Designing a minibinder against a ricin B lectin domain-containing protein

Target sequence: MSRRSLTTLLAAGGAAAVMALLPATAQAQPYSGGNYGIYGQEGQYPTTTFCSGTFRQIGATKYFEGMALKYFYSDKCGSFARIENSRPGCEAVLHRSDNGTGRNDGWVSETVDTGINYAYTQMGNNLNGRVSRALLACDGHDLINTGWY

Starting binder: LSELDAEEQFRARLKFKRWALENGYMEPSTRGGRSQVQRRVLALMERFVEEHGLEALREIARMP

Predicted complex (target, then binder):
Amino acid sequence: MSRRSLTTLLAAGGAAAVMALLPATAQAQPYSGGNYGIYGQEGQYPTTTFCSGTFRQIGATKYFEGMALKYFYSDKCGSFARIENSRPGCEAVLHRSDNGTGRNDGWVSETVDTGINYAYTQMGNNLNGRVSRALLACDGHDLINTGWY
Amino acid sequence: LSELDAEEQFRARLKFKRWALENGYMEPSTRGGRSQVQRRVLALMERFVEEHGLEALREIARMP
């Protein structure tokens, strides 16, 4: 259920409680699974004030049928995946492994929306010995990936 | 869905999304804003498992 919640400050004894306008999570959650979200910055986009401008591309751009897959990394914030020159319905995906094993322990995706040809994910936290990789997926298939960093 | 590990969830979700679109369980996203397909796939997948069981989802996940 997509929602923006209002959180009320409780008042006992006759003072009107003003519900804190906690906008927070009324919007839809990004599409994610496994234990995604348990590490810092996970659940947030790389465009936050804290993280914006700290990313650099790692590795070569990968291509599938003219679509580009890129992996971005920040020593401060972790990583995110971006796809370009793609099409609606295709997804950028980020997998994160908890301990450097290269096993997908948590993932987040972002689908290319109607009217544009790109997407980028929320961040995955591949700091502190963890690793992550980017993938491009379309039509039920993960088509290419960057390998683990 | 919590019974699947992360990789299994990811793969089932990819296959389920394609299957749902092909079989008319959902329509592609049509107009601006954030894609609703992502949210609808998760909700539909959970509902599908509640109605048909986890093994039915696993059958979809095995499709080529």

All structures here are computed, and each gain or loss in binding is a model's rating of the predicted interface rather than a measurement.

What happens with R13T, in the binder's first helix?

Result: Predicted affinity is higher, and this becomes the running best. R13 packs against target Y31 and W107 and forms a salt bridge with E91. Threonine keeps the packing and gives up the bridge, which suggests that a positive charge is dispensable here. The contacts alone do not explain the gain.

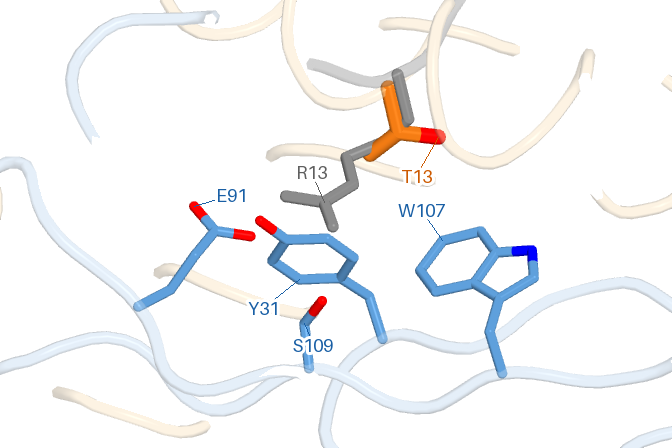
R13T near target Y31, E91 and W107, with the old side chain gray, the new one orange and target residues blue. Here and below, any dashes link polar atoms that lie close in one sampled model; the text goes by what most predictions agree on, which may be fewer bonds.

With T13 in place, how does F10N fare in the same helix?

Result: Predicted binding is far weaker. F10 rests against target V93, H95, W107 and D142, whereas the asparagine variant has no reliable docked position. A small polar amide probably cannot replace the ring's broad contact.

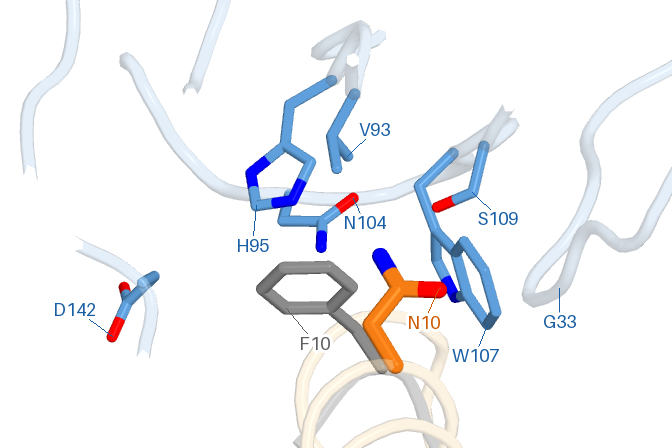
F10N overlaid on the earlier pose, near target V93, H95 and W107.

What does F10G do?

Result: The change is predicted to impair binding greatly, and the model cannot place the binder with confidence. Glycine leaves no side chain to cover target V93, H95 and W107, and it may also loosen the helix.

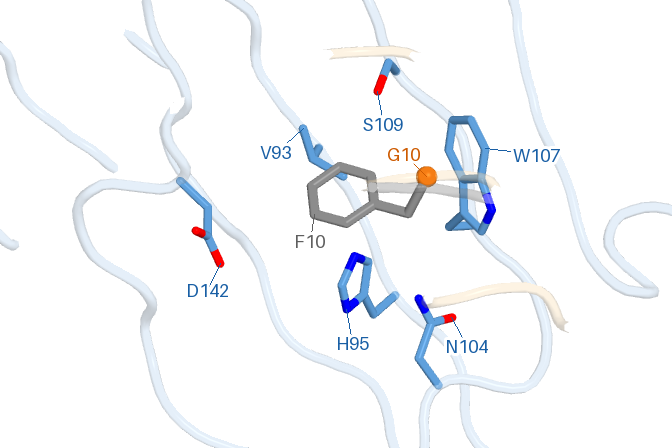
F10G overlaid on the earlier pose, beside target V93, H95 and W107.

One helical turn along, what is the effect of L14A?

Result: Predicted affinity is much lower. L14 lies against target E91, A137 and G140, and with alanine the docking becomes uncertain. A methyl group is probably too short to reach that surface.

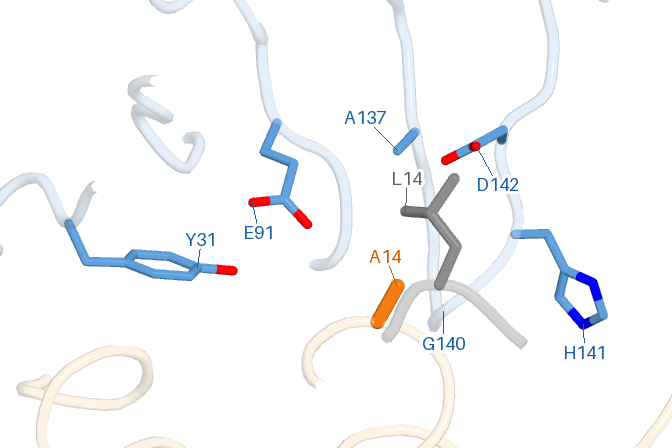
L14A with target E91, A137 and G140.

How does F10W compare with the running best?

Result: Predicted binding is about the same, so F10 stays. Tryptophan keeps the phenylalanine's partners and also reaches target L135. Elsewhere, binder Q9 and S29 gain hydrogen bonds, while T13 loses its packing on target Y31. The site appears to accept a larger aromatic ring without rewarding it.

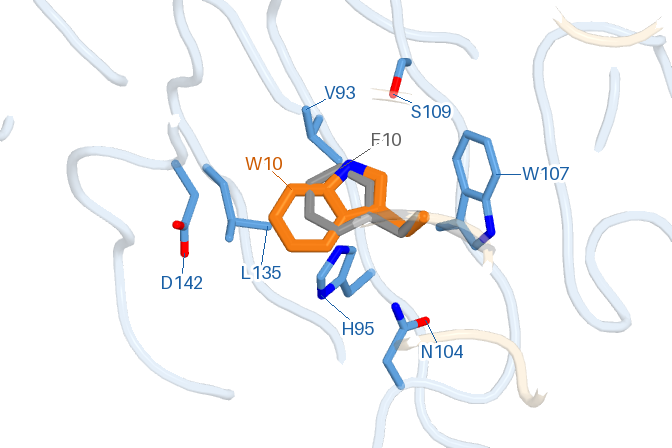
F10W among target V93, H95, W107 and L135.

What about R34Q, in the loop between the binder's first and second helices?

Result: Predicted affinity hardly moves, and R34 is retained. Arginine packs on target E110 and D113, with a salt bridge to the former and a backbone hydrogen bond to the latter. Glutamine only grazes target residues T111 to T114, while binder R39 picks up contact with target P30. This salt bridge seems to matter little.

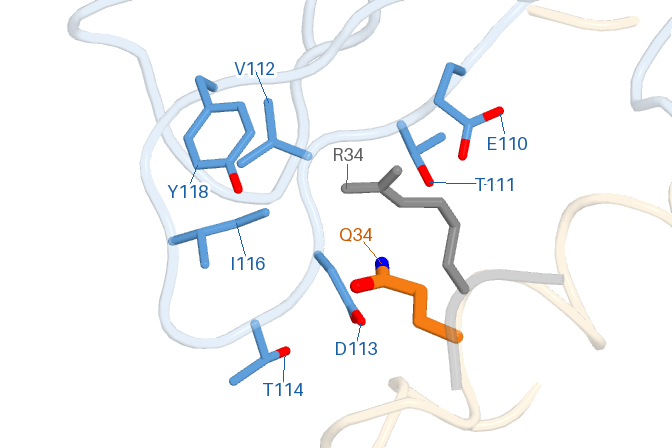
R34Q beside target E110, T111, D113 and T114.

Back in the first helix, what does F10L bring?

Result: The variant is far inferior by the score, with no dependable binding pose. Leucine is hydrophobic but lacks a flat ring. Since only phenylalanine and tryptophan hold up among the residues tried, the patch around target H95 and W107 likely needs a broad aromatic face.

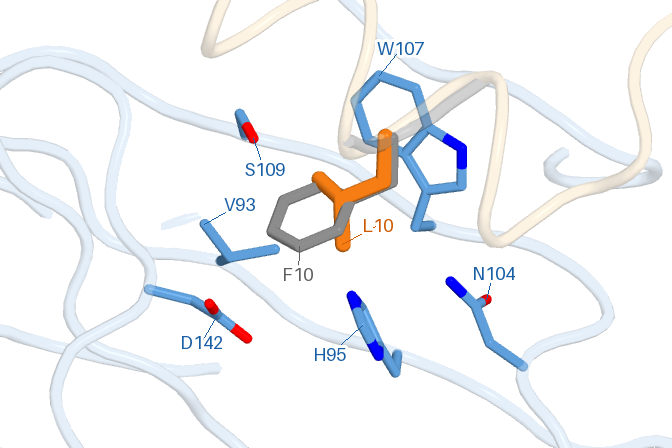
F10L overlaid on the earlier pose, near target V93, H95 and W107.

How does the design respond to R39F, in the second helix?

Result: Predicted binding is stronger, and F39 joins T13 in the running best. R39 only brushes target A28 and Q29, and phenylalanine has no lasting target contact. The binder shifts, however. Its K17 gains a hydrogen bond to target T111, and its S29 packs against and hydrogen bonds to D113, while R34 loses its backbone bond to D113. The benefit is probably indirect.

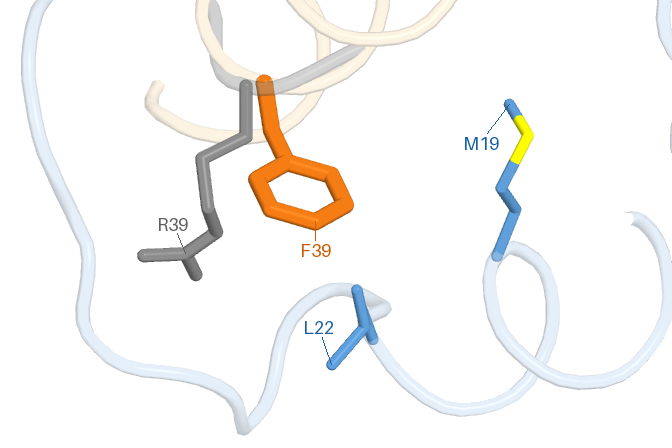
R39F with the old binder overlaid on the new pose, near target M19 and L22.

On this background, what does the loop change S29A do?

Result: Predicted affinity is lower. S29 packs on and hydrogen bonds to target D113, and its backbone bonds to T114. Alanine keeps only a backbone bond to T114. The binder moves, and its K17 and R18 lose hydrogen bonds to target T111 and the D139 backbone. Serine's hydroxyl may help hold the loop in position.

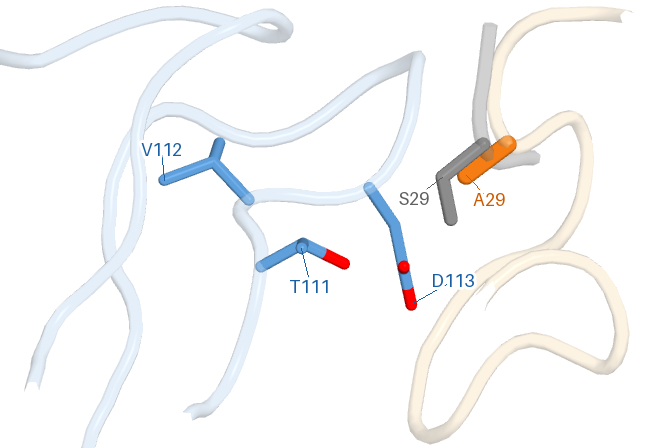
S29A next to target T111, V112 and D113.

And S29Y?

Result: This change is predicted to impair binding. The pose shifts, and tyrosine makes no steady contact with the target in place of serine's bonds to D113 and T114. Its hydroxyl sits at the end of a bulky ring, so the position seems to need small size as well as polarity.

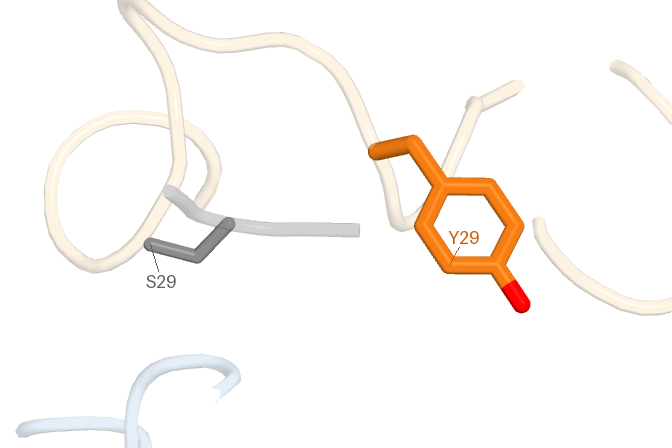
S29Y with the old binder overlaid on the new pose and no target residue close enough to draw.

What is the outcome of L14I, in the first helix?

Result: The score is essentially level, and L14 remains. Leucine now packs on target A137, G140 and D142, while isoleucine sits against G140 and H141 in a shifted pose. Binder K15 and K17 lose hydrogen bonds to the target's G140 backbone and T111. An aliphatic side chain of the same size appears to serve despite those losses.

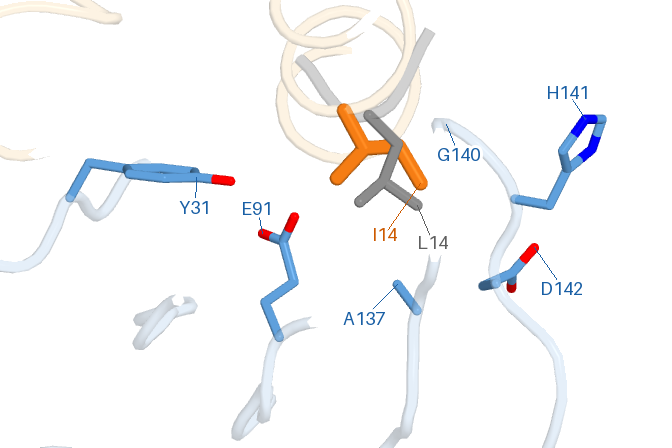
L14I beside target A137, G140, H141 and D142.

How does L14Y fare?

Result: Predicted binding is much weaker, and no trustworthy pose emerges. Tyrosine may be too large for leucine's place against target A137 and G140. Together with the alanine and isoleucine trials, this points to a narrow preference for a medium-sized hydrophobic residue.

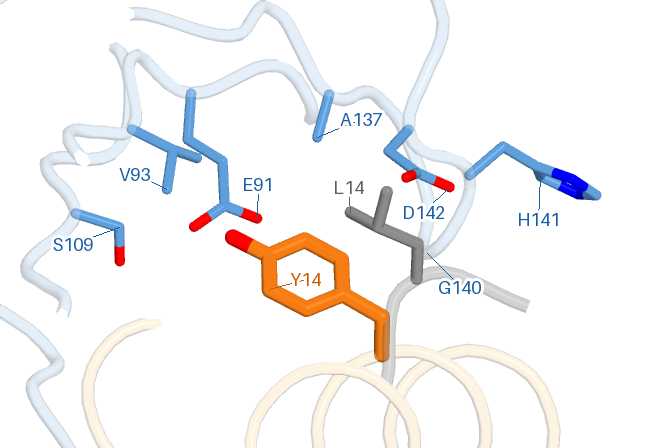
L14Y near target E91, A137, G140 and D142.

In the second helix, what does L42Q do?

Result: Predicted affinity is about unchanged, so L42 stays. Leucine makes only glancing contact with target Y31 and S32, and glutamine with S32 alone. In this pose there is probably little hydrophobic packing to lose.

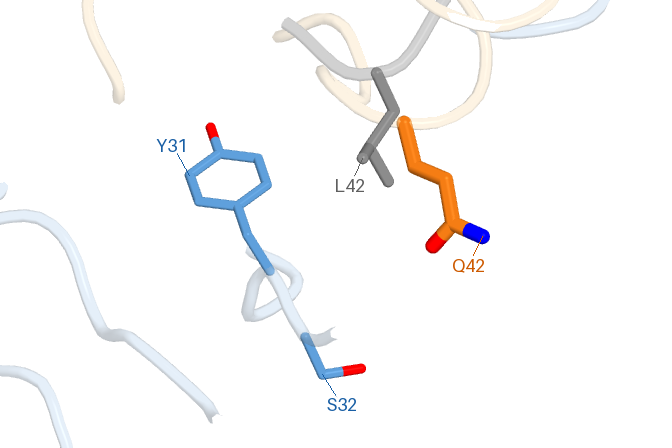
L42Q beside target Y31 and S32.

What about V37A, earlier in that helix?

Result: The variant scores much like the running best and is not carried forward. Neither valine nor alanine touches the target consistently. The pose shifts and binder Q9 gains packing on target G33, with no clear net effect.

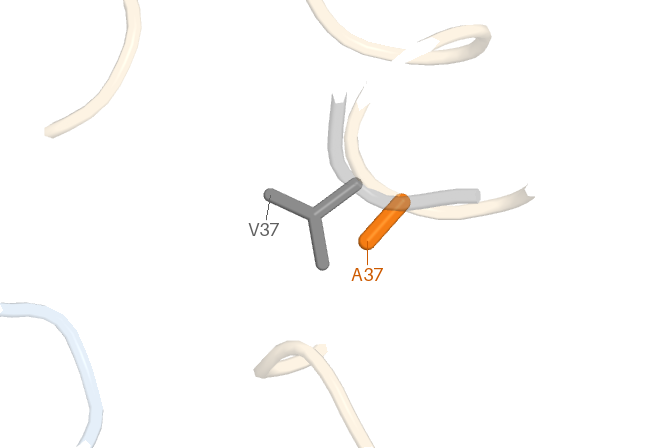
V37A with the old binder overlaid on the new pose and no target residue near enough to show.

Returning to the loop, what is the effect of T30L?

Result: Predicted binding is weaker. T30 only skims target D113 and T114, and leucine makes no stable contact. As the binder shifts, its neighboring S29 loses its contacts with D113 and its backbone-to-backbone bond with T114. Threonine may matter mainly by supporting the loop shape that presents S29.

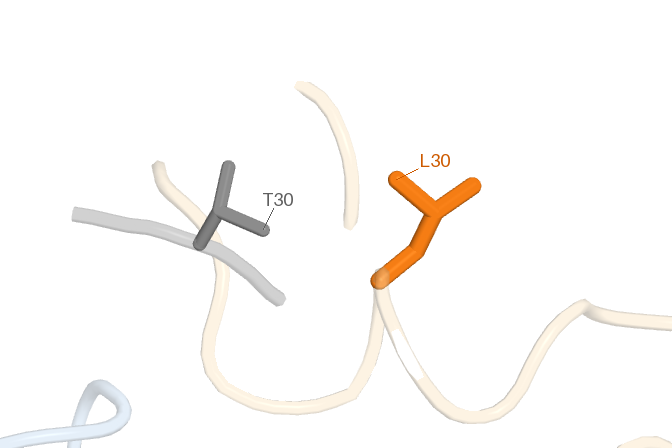
T30L with the old binder overlaid on the new pose and no target residue within drawing range.

What happens with T13Y, in the first helix?

Result: The change is predicted to improve binding, and Y13 replaces T13 in the running best. Threonine packs on target Y31 and W107. Tyrosine packs on W107 and E91 and hydrogen bonds to E91 and S109, so its ring and hydroxyl plausibly suit this partly aromatic, partly polar patch. The pose also shifts: binder Q9 and K17 gain hydrogen bonds to the target backbone at S32 and G89, and F10 gains packing on D142, while R18 loses its bond to H141.

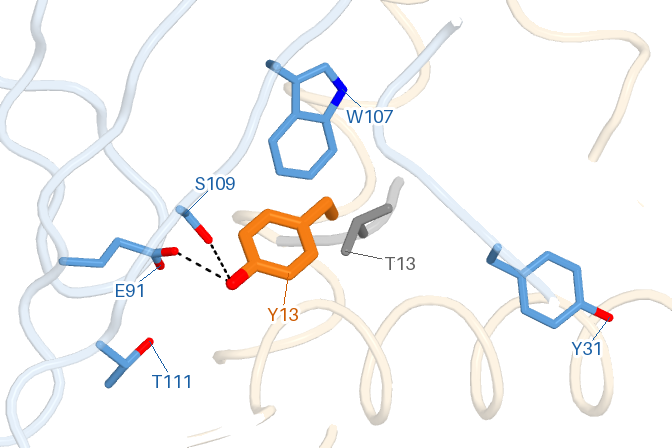
T13Y among target Y31, E91, W107 and S109.

One turn further on, what does K17E do?

Result: Predicted affinity is far lower. K17 forms a salt bridge with target E91 and hydrogen bonds to T111 and the G89 backbone. Glutamate loses these and sets a negative charge beside E91, so repulsion likely adds to the cost. Binder R18 regains its bond to target H141, but F10 loses its packing on D142 and R34 its hydrogen bond to Y120.

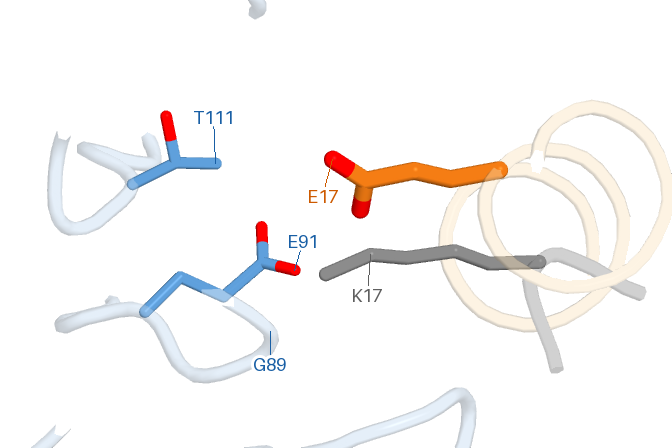
K17E with target G89, E91 and T111.

The best design overall carries R13Y/R39F. Its modelled interface is confident, and its predicted binding is far stronger than that of the starting binder.

Final binder: LSELDAEEQFRAYLKFKRWALENGYMEPSTRGGRSQVQFRVLALMERFVEEHGLEALREIARMP

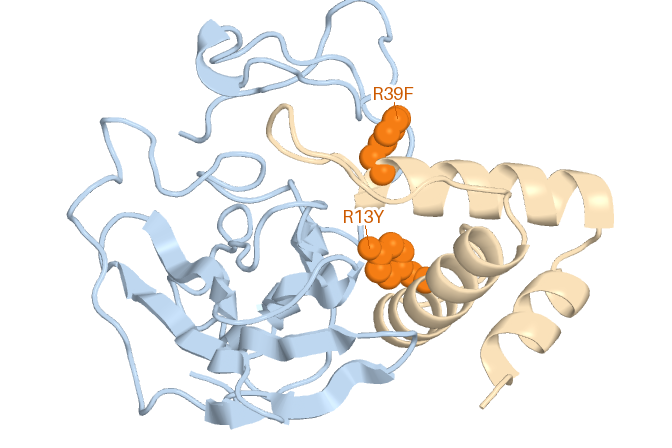
The final complex, with the target pale blue, the binder pale orange and side chains that differ from the start as orange spheres.

For this target, the predictions favor an interface carried by the binder's first helix. They prefer an aromatic residue at position 10 against target V93, H95 and W107, tyrosine at 13 reaching E91 and S109, leucine or isoleucine at 14 over G140, and lysine at 17 facing E91. In the loop, they favor serine at 29 against target D113 and T114, with threonine beside it at 30. Phenylalanine at 39 helps, apparently indirectly, while positions 34, 37 and 42 tolerate the changes tried, although these come before Y13 is added.

The predictions argue against a nonaromatic residue at binder position 10, a very small or bulky one at 14, a negative charge at 17, and changes that pull the loop's S29 away from the target.